The surface of FurA that this binder covered was mostly one face of a helix, along with parts of the neighboring loops and strands. FurA is a bacterial protein of the ferric uptake regulator family, and the binder was a 65-residue minibinder that rested two of its own helices against it.

The target sequence: MKSQKTRFETIIQKLRDNGHKITPQRIAIVKIIAKSIGHPSVEDIYHQIKIDFPTMSLATVYRNIVLIKSLGEVLELGFPDGSNRYDGNKPYPHPHVICIKCKKIVDPDLDSLDNMTKEVEEETNFKILNHRLDFFGICSNCLAKKV

The starting binder sequence: MKRFDTLDDAFHYIMIQAETTKNPRLKASLEAAAIESGDGGEYEDELVTLSYDADDGAYYLEINQ

Predicted structure:
């Protein structure tokens, strides 16, 4: 069976299906969002885009990100003391670990999540559809720098 | 009511407000304004009005919380 579409191809097709033009500027933004392994902010994406599109405004980047979010193709991670971050690689709820010092975000691989979900269902008799689970801590690099 | 000389300035302000507000209805309205106003810079719902005044050559944003 032919492999599944890449995240990039999926986002581009969704934009086309909803009547949006696919410009070179939009392609560049979607490429960054589709990979988004560093959970970039709007400003992070803007700085990467400026390399090839020096006249693109921050506002234009923002409008494209919220458009893609409205299509369900990017997850927004909100923090009280920092810029919002975005994940277009995994645009669905999943656990995150956030460093409170440097704001680095990683996705933990939690083997116990399915068992925890089943326990919640048994305890409450709810059908669980999704979850939100964030851990806040200090990453190894920031721990080493406190010396 | 806020007045902006350019649409980009209005959207930058909208981004700051959407990232700052704790009101999820207002956040959704601000994001809708960014998406749906198009190049005309006009959008209206119960919480947000973005409009262009051709006589003034400026954009106006009103947030009704």
């Amino acid at each position: 069976m032919k492999s599944q579409k890449t995240r990039f191809e999926t986002i581009i097709q969704k934009l086309r299906d909803n009547g949006h033009k696919i410009t070179p500027q939009r392609i560049a933004i979607v490429k960054i969002i589709a990979k988004s392994i560093g959970h970039p902010s709007v400003e992070d994406i803007y700085h990467q885009i400026k390399i090839d599109f020096p006249t693109m405004s921050l506002a234009t980047v923002y409008r494209n990100i919220v458009l893609i979010k409205s299509l369900g193709e990017v997850l927004e991670l909100g923090f009280p003391d920092g810029s919002n971050r975005y994940d277009g690689n995994k645009p669905y709820p999943h656990p995150h670990v956030i460093c409170i010092k440097c704001k680095k975000i990683v996705d933990p691989d939690l083997d116990s999540l399915d068992n925890m979900t089943k326990e919640v269902e048994e305890e409450t008799n709810f059908k669980i559809l999704n979850h939100r689970l964030d851990f806040f801590g200090i990453c190894s690099n920031c721990l080493a720098k406190k010396v | 009511m806020k007045r902006f000389d350019t649409l980009d300035d209005a959207f930058h302000y909208i981004m700051i407000q959407a990232e700052t507000t704790k009101n999820p209805r207002l956040k959704a309205s601000l994001e809708a304004a960014a998406i749906e106003s198009g190049d005309g810079g006009e959008y209206e719902d119960e919480l947000v009005t973005l409009s262009y005044d051709a006589d003034d050559g400026a954009y106006y944003l009103e947030i009704n919380q």

All the structures and outcomes here came from computational prediction, and none was measured in the lab. Each design made one or two changes to the baseline, meaning the best binder found up to that point, and was compared with it.

The first design changed alanine 34 to leucine, in the binder's second helix. The alanine sat against the target's Tyr62, and its backbone formed a hydrogen bond with the target's Arg63. Relative to the starting binder, the change was predicted to strongly favor complex formation, and this design became the baseline.

Leucine kept both interactions and also packed against the target's Arg63 and Val66. Its larger nonpolar side chain probably filled space that alanine's methyl group had left empty. The fit shifted elsewhere too: the binder's Glu19 came to rest on Tyr62, while its Asp8, Met15 and Gly38 gave up contacts with the target's Ala59, Val42 and Arg63, respectively.

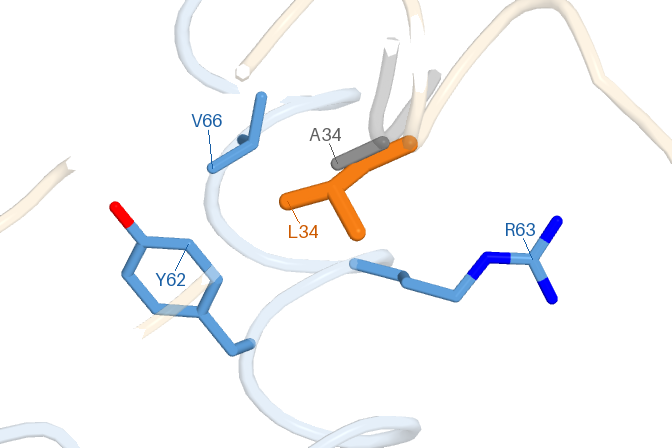
Alanine 34 to leucine beside Tyr62, Arg63 and Val66, with the old side chain in gray, the new one in orange and the target's residues in blue. Only one of the repeated predictions is pictured each time, with dashes for its possible hydrogen bonds; the text follows the consensus of the predictions, so the two can differ.

Next door, the binder's isoleucine 35 was changed to leucine. The isoleucine lay on a nonpolar patch formed by the target's Val66 and Leu67. The model suggested that this made little difference to recognition of the target, so the baseline kept isoleucine. Leucine touched the same residues, and the patch seemed indifferent to where a greasy side chain of this size branched.

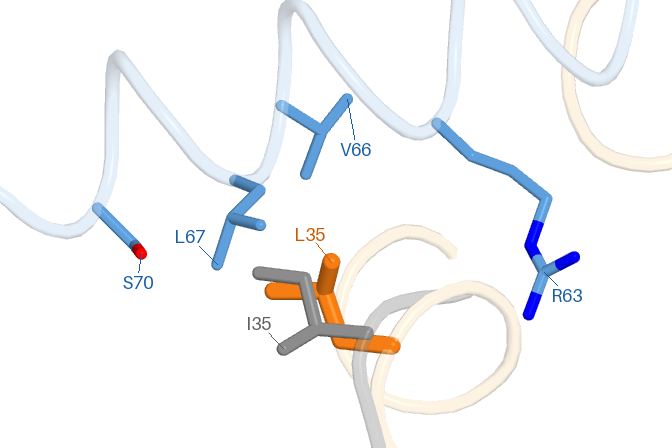
Isoleucine 35 to leucine, near the target's Arg63, Val66, Leu67 and Ser70.

In the binder's first helix, phenylalanine 11 was changed to valine. The phenylalanine ring had been lying against the target's Arg63. This variant was predicted to associate far less readily than the baseline and was dropped.

Valine still reached Arg63 and also touched the target's Ala59. The binder's Gly38 regained its backbone hydrogen bond to Arg63, but its Glu19 lost touch with Tyr62. An aromatic ring offers a broad, flat face to an arginine side chain, and a small branched residue was probably a poor substitute even though it stayed in contact.

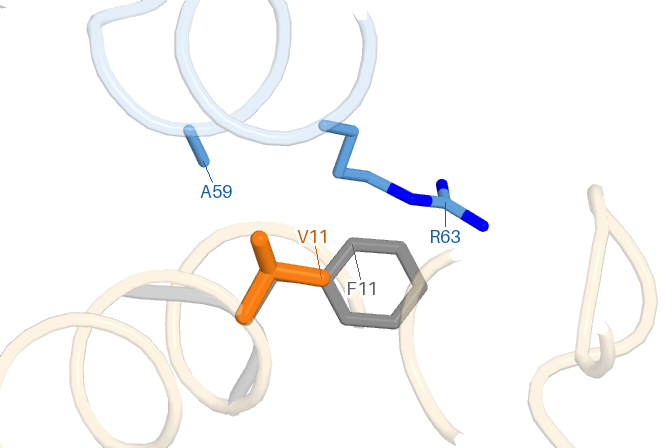
Phenylalanine 11 to valine, with the target's Ala59 and Arg63.

Farther along that helix, glutamate 19 was changed to leucine. The glutamate rested on the target's Tyr62, and in the starting binder it had been close to the like-charged Glu43 of the target. The change appeared to favor the modelled complex, and it joined Leu34 in the baseline.

Leucine packed against both Tyr62 and the target's Asn84, and the binder's Ala18 now met Tyr62 as well. A nonpolar side chain can cover a tyrosine ring without the cost of pulling a charged group away from water, which may explain the gain.

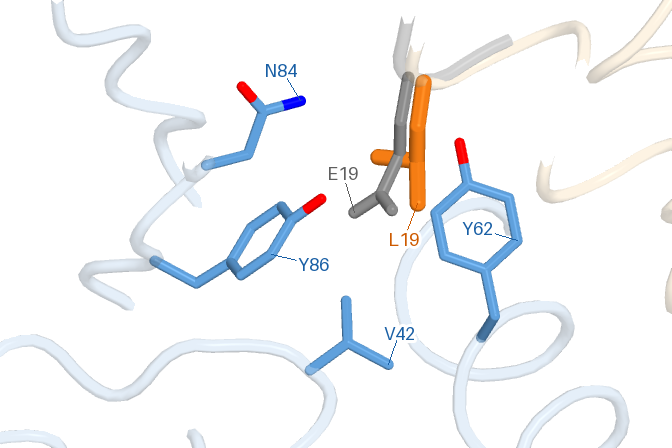
Glutamate 19 to leucine, among the target's Val42, Tyr62, Asn84 and Tyr86.

The next design combined aspartate 8 to tyrosine with glutamate 31 to valine. Asp8, in the binder's first helix, was hydrogen-bonded to the target's Ser57. Glu31, in the second, lay against the target's Val66 and formed a salt bridge with Lys69, close to the like-charged Glu76. The model suggested that the pair severely hindered recognition, and neither change was kept.

The variant could not be placed on the target with confidence, so there were no new contacts to read. Both changes removed an acidic side chain that had a polar partner, and either or both could have been responsible.

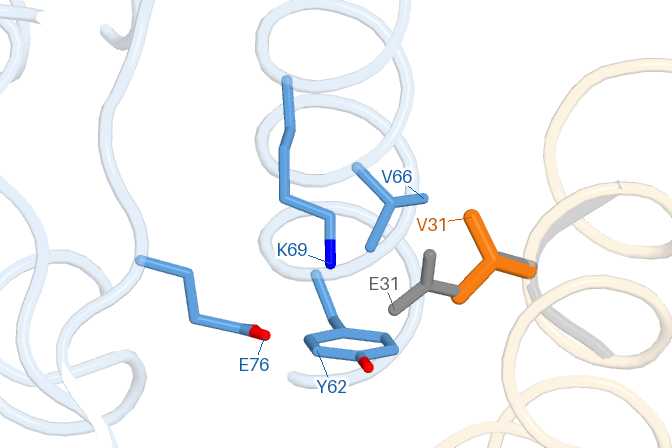
Glutamate 31 to valine, with the variant laid onto the baseline's pose near the target's Tyr62, Val66, Lys69 and Glu76.

Another pairing changed alanine 18 to serine and glutamate 44 to arginine. The binder's Ala18, in the first helix, touched the target's Tyr62, while its Glu44 sat in a loop with no lasting target contact. This variant was predicted to associate more readily than the baseline, and both changes were carried forward.

Serine stayed against Tyr62 and added a hydrogen bond to it, a natural use for a small hydroxyl group beside a tyrosine. Arg44 made no stable contact either. The new bond was the more visible explanation, but neither change was tried alone, and the charge reversal in the loop may also have mattered.

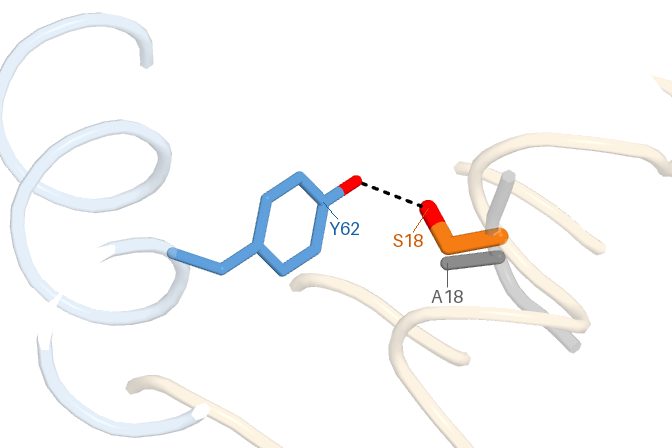
Alanine 18 to serine, next to the target's Tyr62.

The binder's glutamate 31 was then changed to glutamine, which has nearly the same shape but no charge. The glutamate had been lying on the target's Val66, bridging to Lys69 and sitting near Glu76. The change was predicted to disfavor complex formation, so the glutamate stayed.

Glutamine still covered Val66 and formed hydrogen bonds with the target's Tyr62 and Lys69, and the binder's Lys27 was no longer close to Lys69. These apparent benefits did not seem to make up for the lost salt bridge, which suggested that the negative charge was useful even with Glu76 nearby.

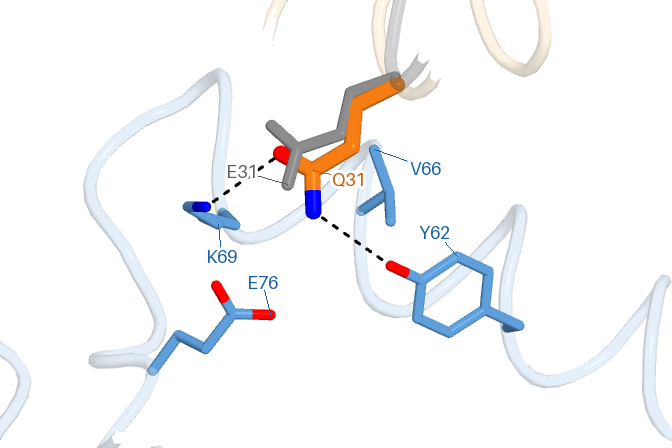
Glutamate 31 to glutamine, with the target's Tyr62, Val66, Lys69 and Glu76.

In the loop after the binder's second helix, glycine 38 was changed to glutamine. The glycine only grazed the target's Arg63. In the model, recognition was essentially unaffected, and the baseline stood. Glutamine found no steady partner on the target, as might be expected at the very edge of an interface.

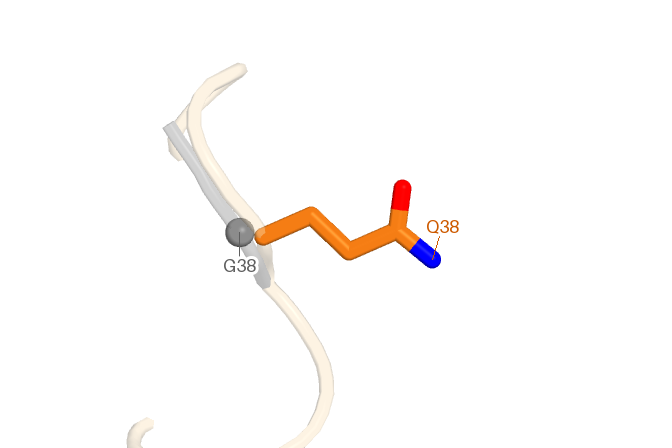
Glycine 38 to glutamine, with no target residue close enough to be drawn.

The following design paired phenylalanine 11 to valine with lysine 27 to isoleucine. The binder's Phe11 lay against the target's Arg63. Its Lys27, in the second helix, formed a salt bridge with the target's Glu76 while sitting near the like-charged Lys69. The variant was expected to associate far less readily than the baseline and was set aside.

This time valine touched only the target's Ala59, and isoleucine made no lasting contact. The binder's Leu34 stopped packing against Arg63, although Ser37 and the backbone of Gly38 formed hydrogen bonds to it. Valine alone had already been very costly in an earlier baseline, so the price of losing the lysine's salt bridge remained unclear.

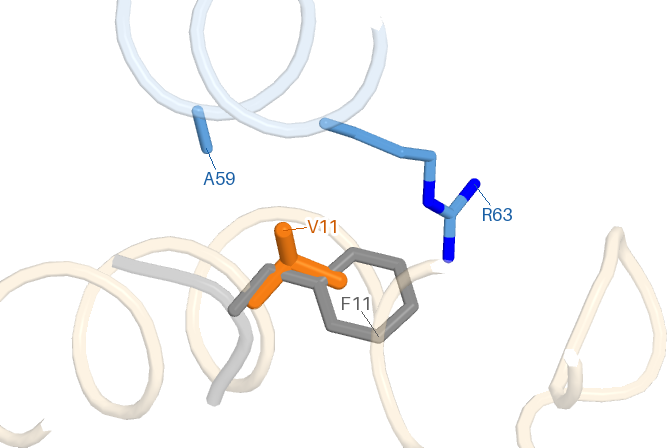
Phenylalanine 11 to valine, shown against the target's Ala59 and Arg63.

Phenylalanine 11 to arginine was then tried together with leucine 19 to glutamine. In the baseline, the phenylalanine covered the target's Arg63, and the leucine nestled against its Tyr62, Gly82 and Asn84. Together the changes were predicted to strongly disfavor the complex, and both were discarded.

No reliable binding pose emerged. An arginine at position 11 would bring a positive charge up to Arg63, and glutamine would put a polar group back where leucine had helped. Both were plausible costs, but this design could not separate them.

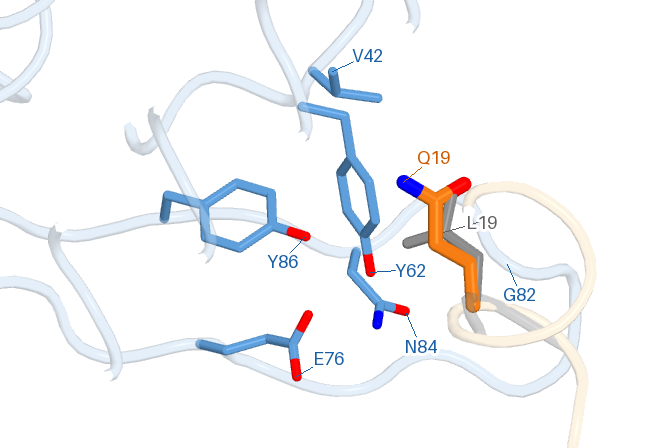
Leucine 19 to glutamine, with the variant overlaid on the baseline's pose near the target's Tyr62, Gly82, Asn84 and Tyr86.

The binder's leucine 34 was next changed to aspartate. By now the leucine packed against the target's Tyr62 and Arg63 and still held its backbone hydrogen bond to the arginine. The model suggested that this greatly hindered recognition, so leucine remained.

The model did not settle on a convincing complex. An acid might look like a good partner for Arg63, but aspartate is short and costly to bury, and it probably could not replace the nonpolar packing.

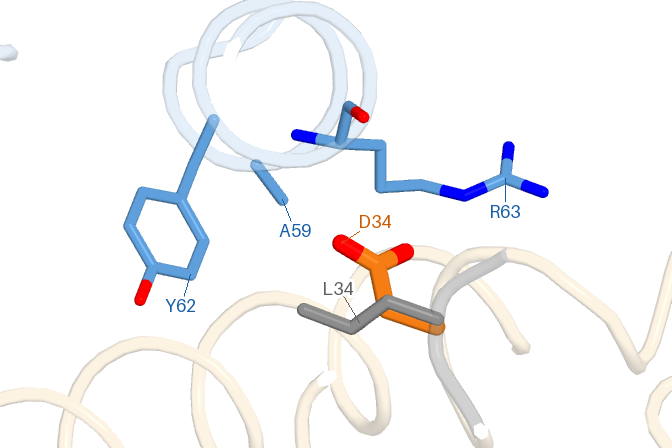
Leucine 34 to aspartate, with the variant overlaid on the baseline's pose by the target's Ala59, Tyr62 and Arg63.

Changing leucine 34 to arginine put the opposite charge at the same spot against the target's Tyr62 and Arg63. This variant was predicted to associate far less readily than the baseline and was not kept. Its position on the target was also uncertain. Repulsion from Arg63 may have contributed, but the poor showing of both charges pointed more simply to a site that preferred a nonpolar occupant.

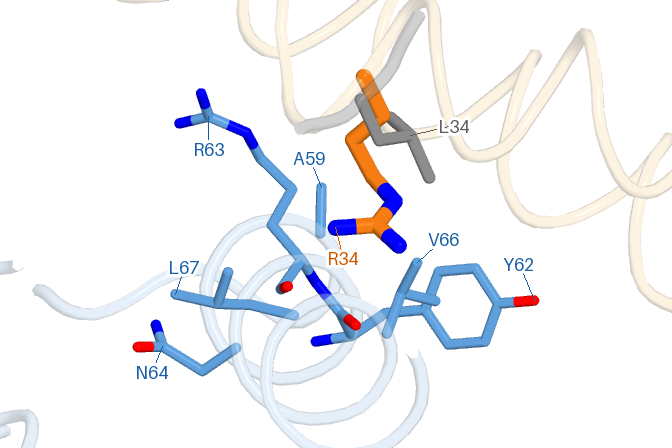
Leucine 34 to arginine, with the variant overlaid on the baseline's pose beside the target's Tyr62, Arg63, Val66 and Leu67.

Back in the first helix, phenylalanine 11 to threonine was combined with methionine 15 to leucine. The binder's Phe11 rested on the target's Arg63, and its Met15 lay across Leu58 and Tyr62. The pair was computed to weigh heavily against complex formation, and the baseline was retained.

There was no trustworthy pose to inspect. Threonine is small and branched like valine, so losing the ring may have been enough to explain the result. Leucine is less flexible than methionine, but whether that mattered at position 15 could not be told.

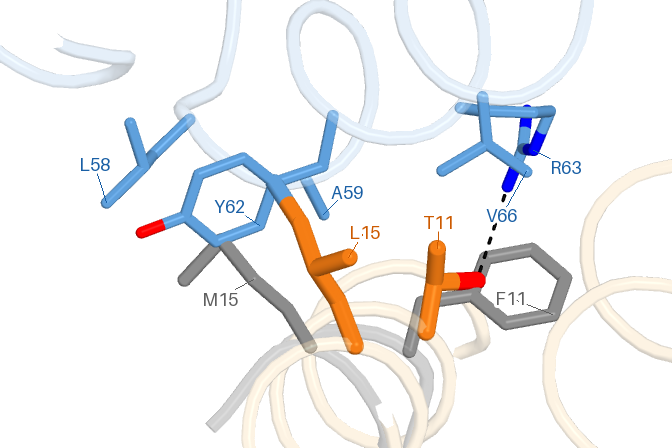
Methionine 15 to leucine and phenylalanine 11 to threonine, with the target's Leu58, Ala59, Tyr62, Arg63 and Val66.

Another design brought in aromatic side chains, changing aspartate 8 to tyrosine and leucine 34 to tryptophan. The aspartate had been hydrogen-bonded to the target's Ser57, and the leucine had been packed against Tyr62 and Arg63. The model suggested a large loss of recognition, and neither change went forward.

Again the binder could not be confidently positioned. Tryptophan may have been too bulky for the space leucine filled. However, tyrosine at position 8 had also been part of an earlier design with no clear pose, so the blame could not be pinned on tryptophan.

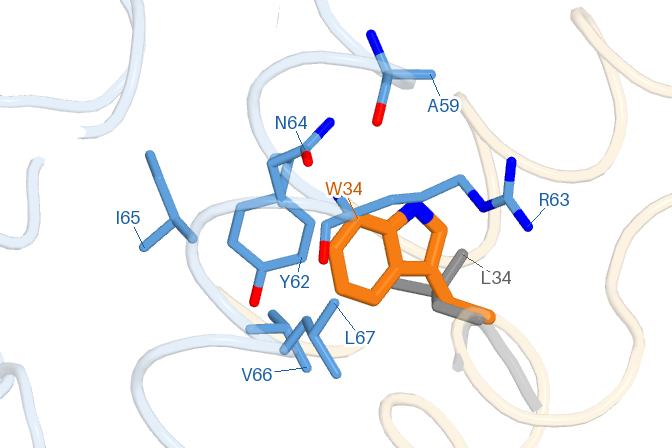
Leucine 34 to tryptophan, with the variant overlaid on the baseline's pose near the target's Tyr62, Arg63, Val66 and Leu67.

Changing glutamate 31 to arginine reversed the charge of the binder residue that lay on the target's Val66, paired with Lys69 and neighbored Glu76. The variant was predicted to associate far less readily than the baseline, which kept its glutamate.

Arginine maintained the Val66 contact, hydrogen-bonded to the target's Tyr62 and formed a salt bridge with Glu76, but it also brought a positive charge close to Lys69. Meanwhile, the binder's Lys27 lost its own bridge to Glu76 and was no longer near Lys69, and its Leu19 lost contact with Asn84. The arginine seemed to take over its neighbor's partner while turning an attraction to Lys69 into a repulsion.

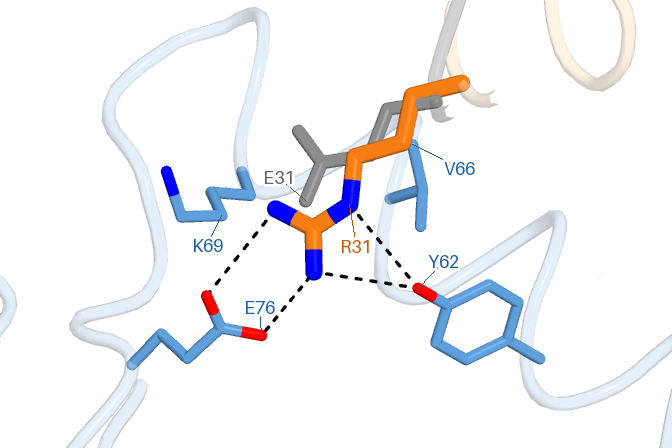
Glutamate 31 to arginine, among the target's Tyr62, Val66, Lys69 and Glu76.

Lysine 27 to leucine was then paired with glutamate 31 to aspartate. In the baseline, the binder's Lys27 bridged to the target's Glu76 and its Glu31 to Lys69, each also lying near the target residue of like charge, with Glu31 resting on Val66. The changes were predicted to strongly disfavor complex formation and were not adopted.

Aspartate preserved the Val66 contact and the bridge to Lys69, but leucine found nothing to hold, and the binder's Ser18 lost its hydrogen bond to Tyr62. Losing the bridge to Glu76 was one likely cost. The shorter acid may also have shifted the fit, so keeping a negative charge at position 31 was no guarantee.

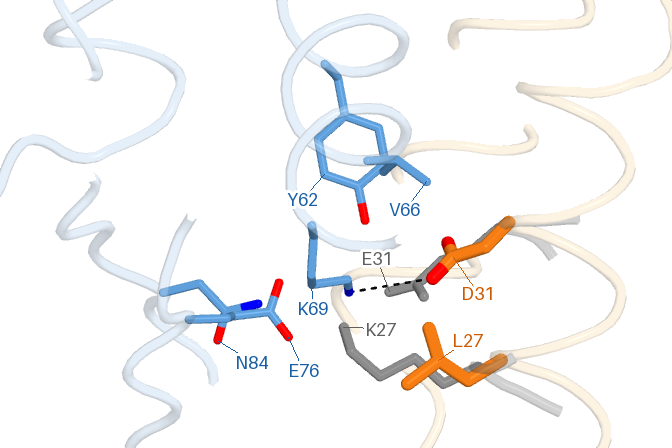
Glutamate 31 to aspartate and lysine 27 to leucine, with the target's Tyr62, Val66, Lys69, Glu76 and Asn84.

The best design overall carried alanine 34 to leucine, glutamate 19 to leucine, alanine 18 to serine and glutamate 44 to arginine. It was predicted to bind far better than the starting binder, and its interface was modelled with confidence.

The final binder sequence: MKRFDTLDDAFHYIMIQSLTTKNPRLKASLEAALIESGDGGEYRDELVTLSYDADDGAYYLEINQ

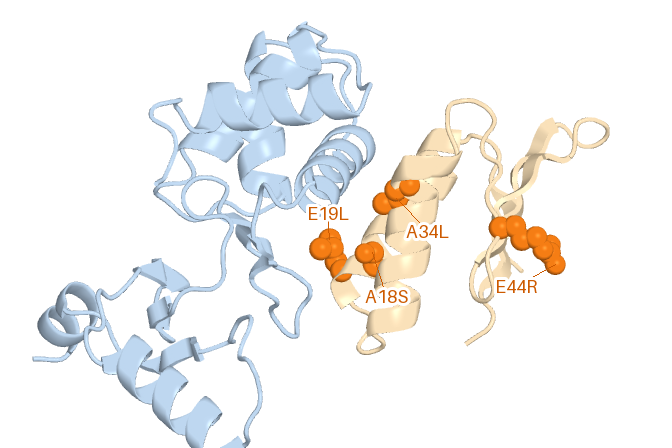
The whole final complex, with the target in pale blue, the binder in pale orange and the side chains that differ from the start as orange spheres.

The predictions favored a binder that wrapped the target's Tyr62 and Arg63 in mostly nonpolar side chains. That meant leucine at binder position 34 against both, an aromatic ring at 11 over Arg63, and leucine at 19 between Tyr62 and the loop holding Gly82 and Asn84. Serine at 18 added a hydrogen bond to Tyr62, though its benefit was seen only alongside Arg44. Either isoleucine or leucine at 35 suited the target's Val66 and Leu67, and loop position 38 mattered little in the one change tried.

Around that core, the favored design kept glutamate at 31 for the target's Lys69 and lysine at 27 for its Glu76, along with Asp8 on Ser57 and Met15 on Leu58 and Tyr62. Of these, only position 31 was changed on its own, so the case for the others was less direct. The predictions argued most clearly against putting a charge at 34, shrinking the ring at 11 to a small branched side chain, and neutralizing or reversing the charge at 31.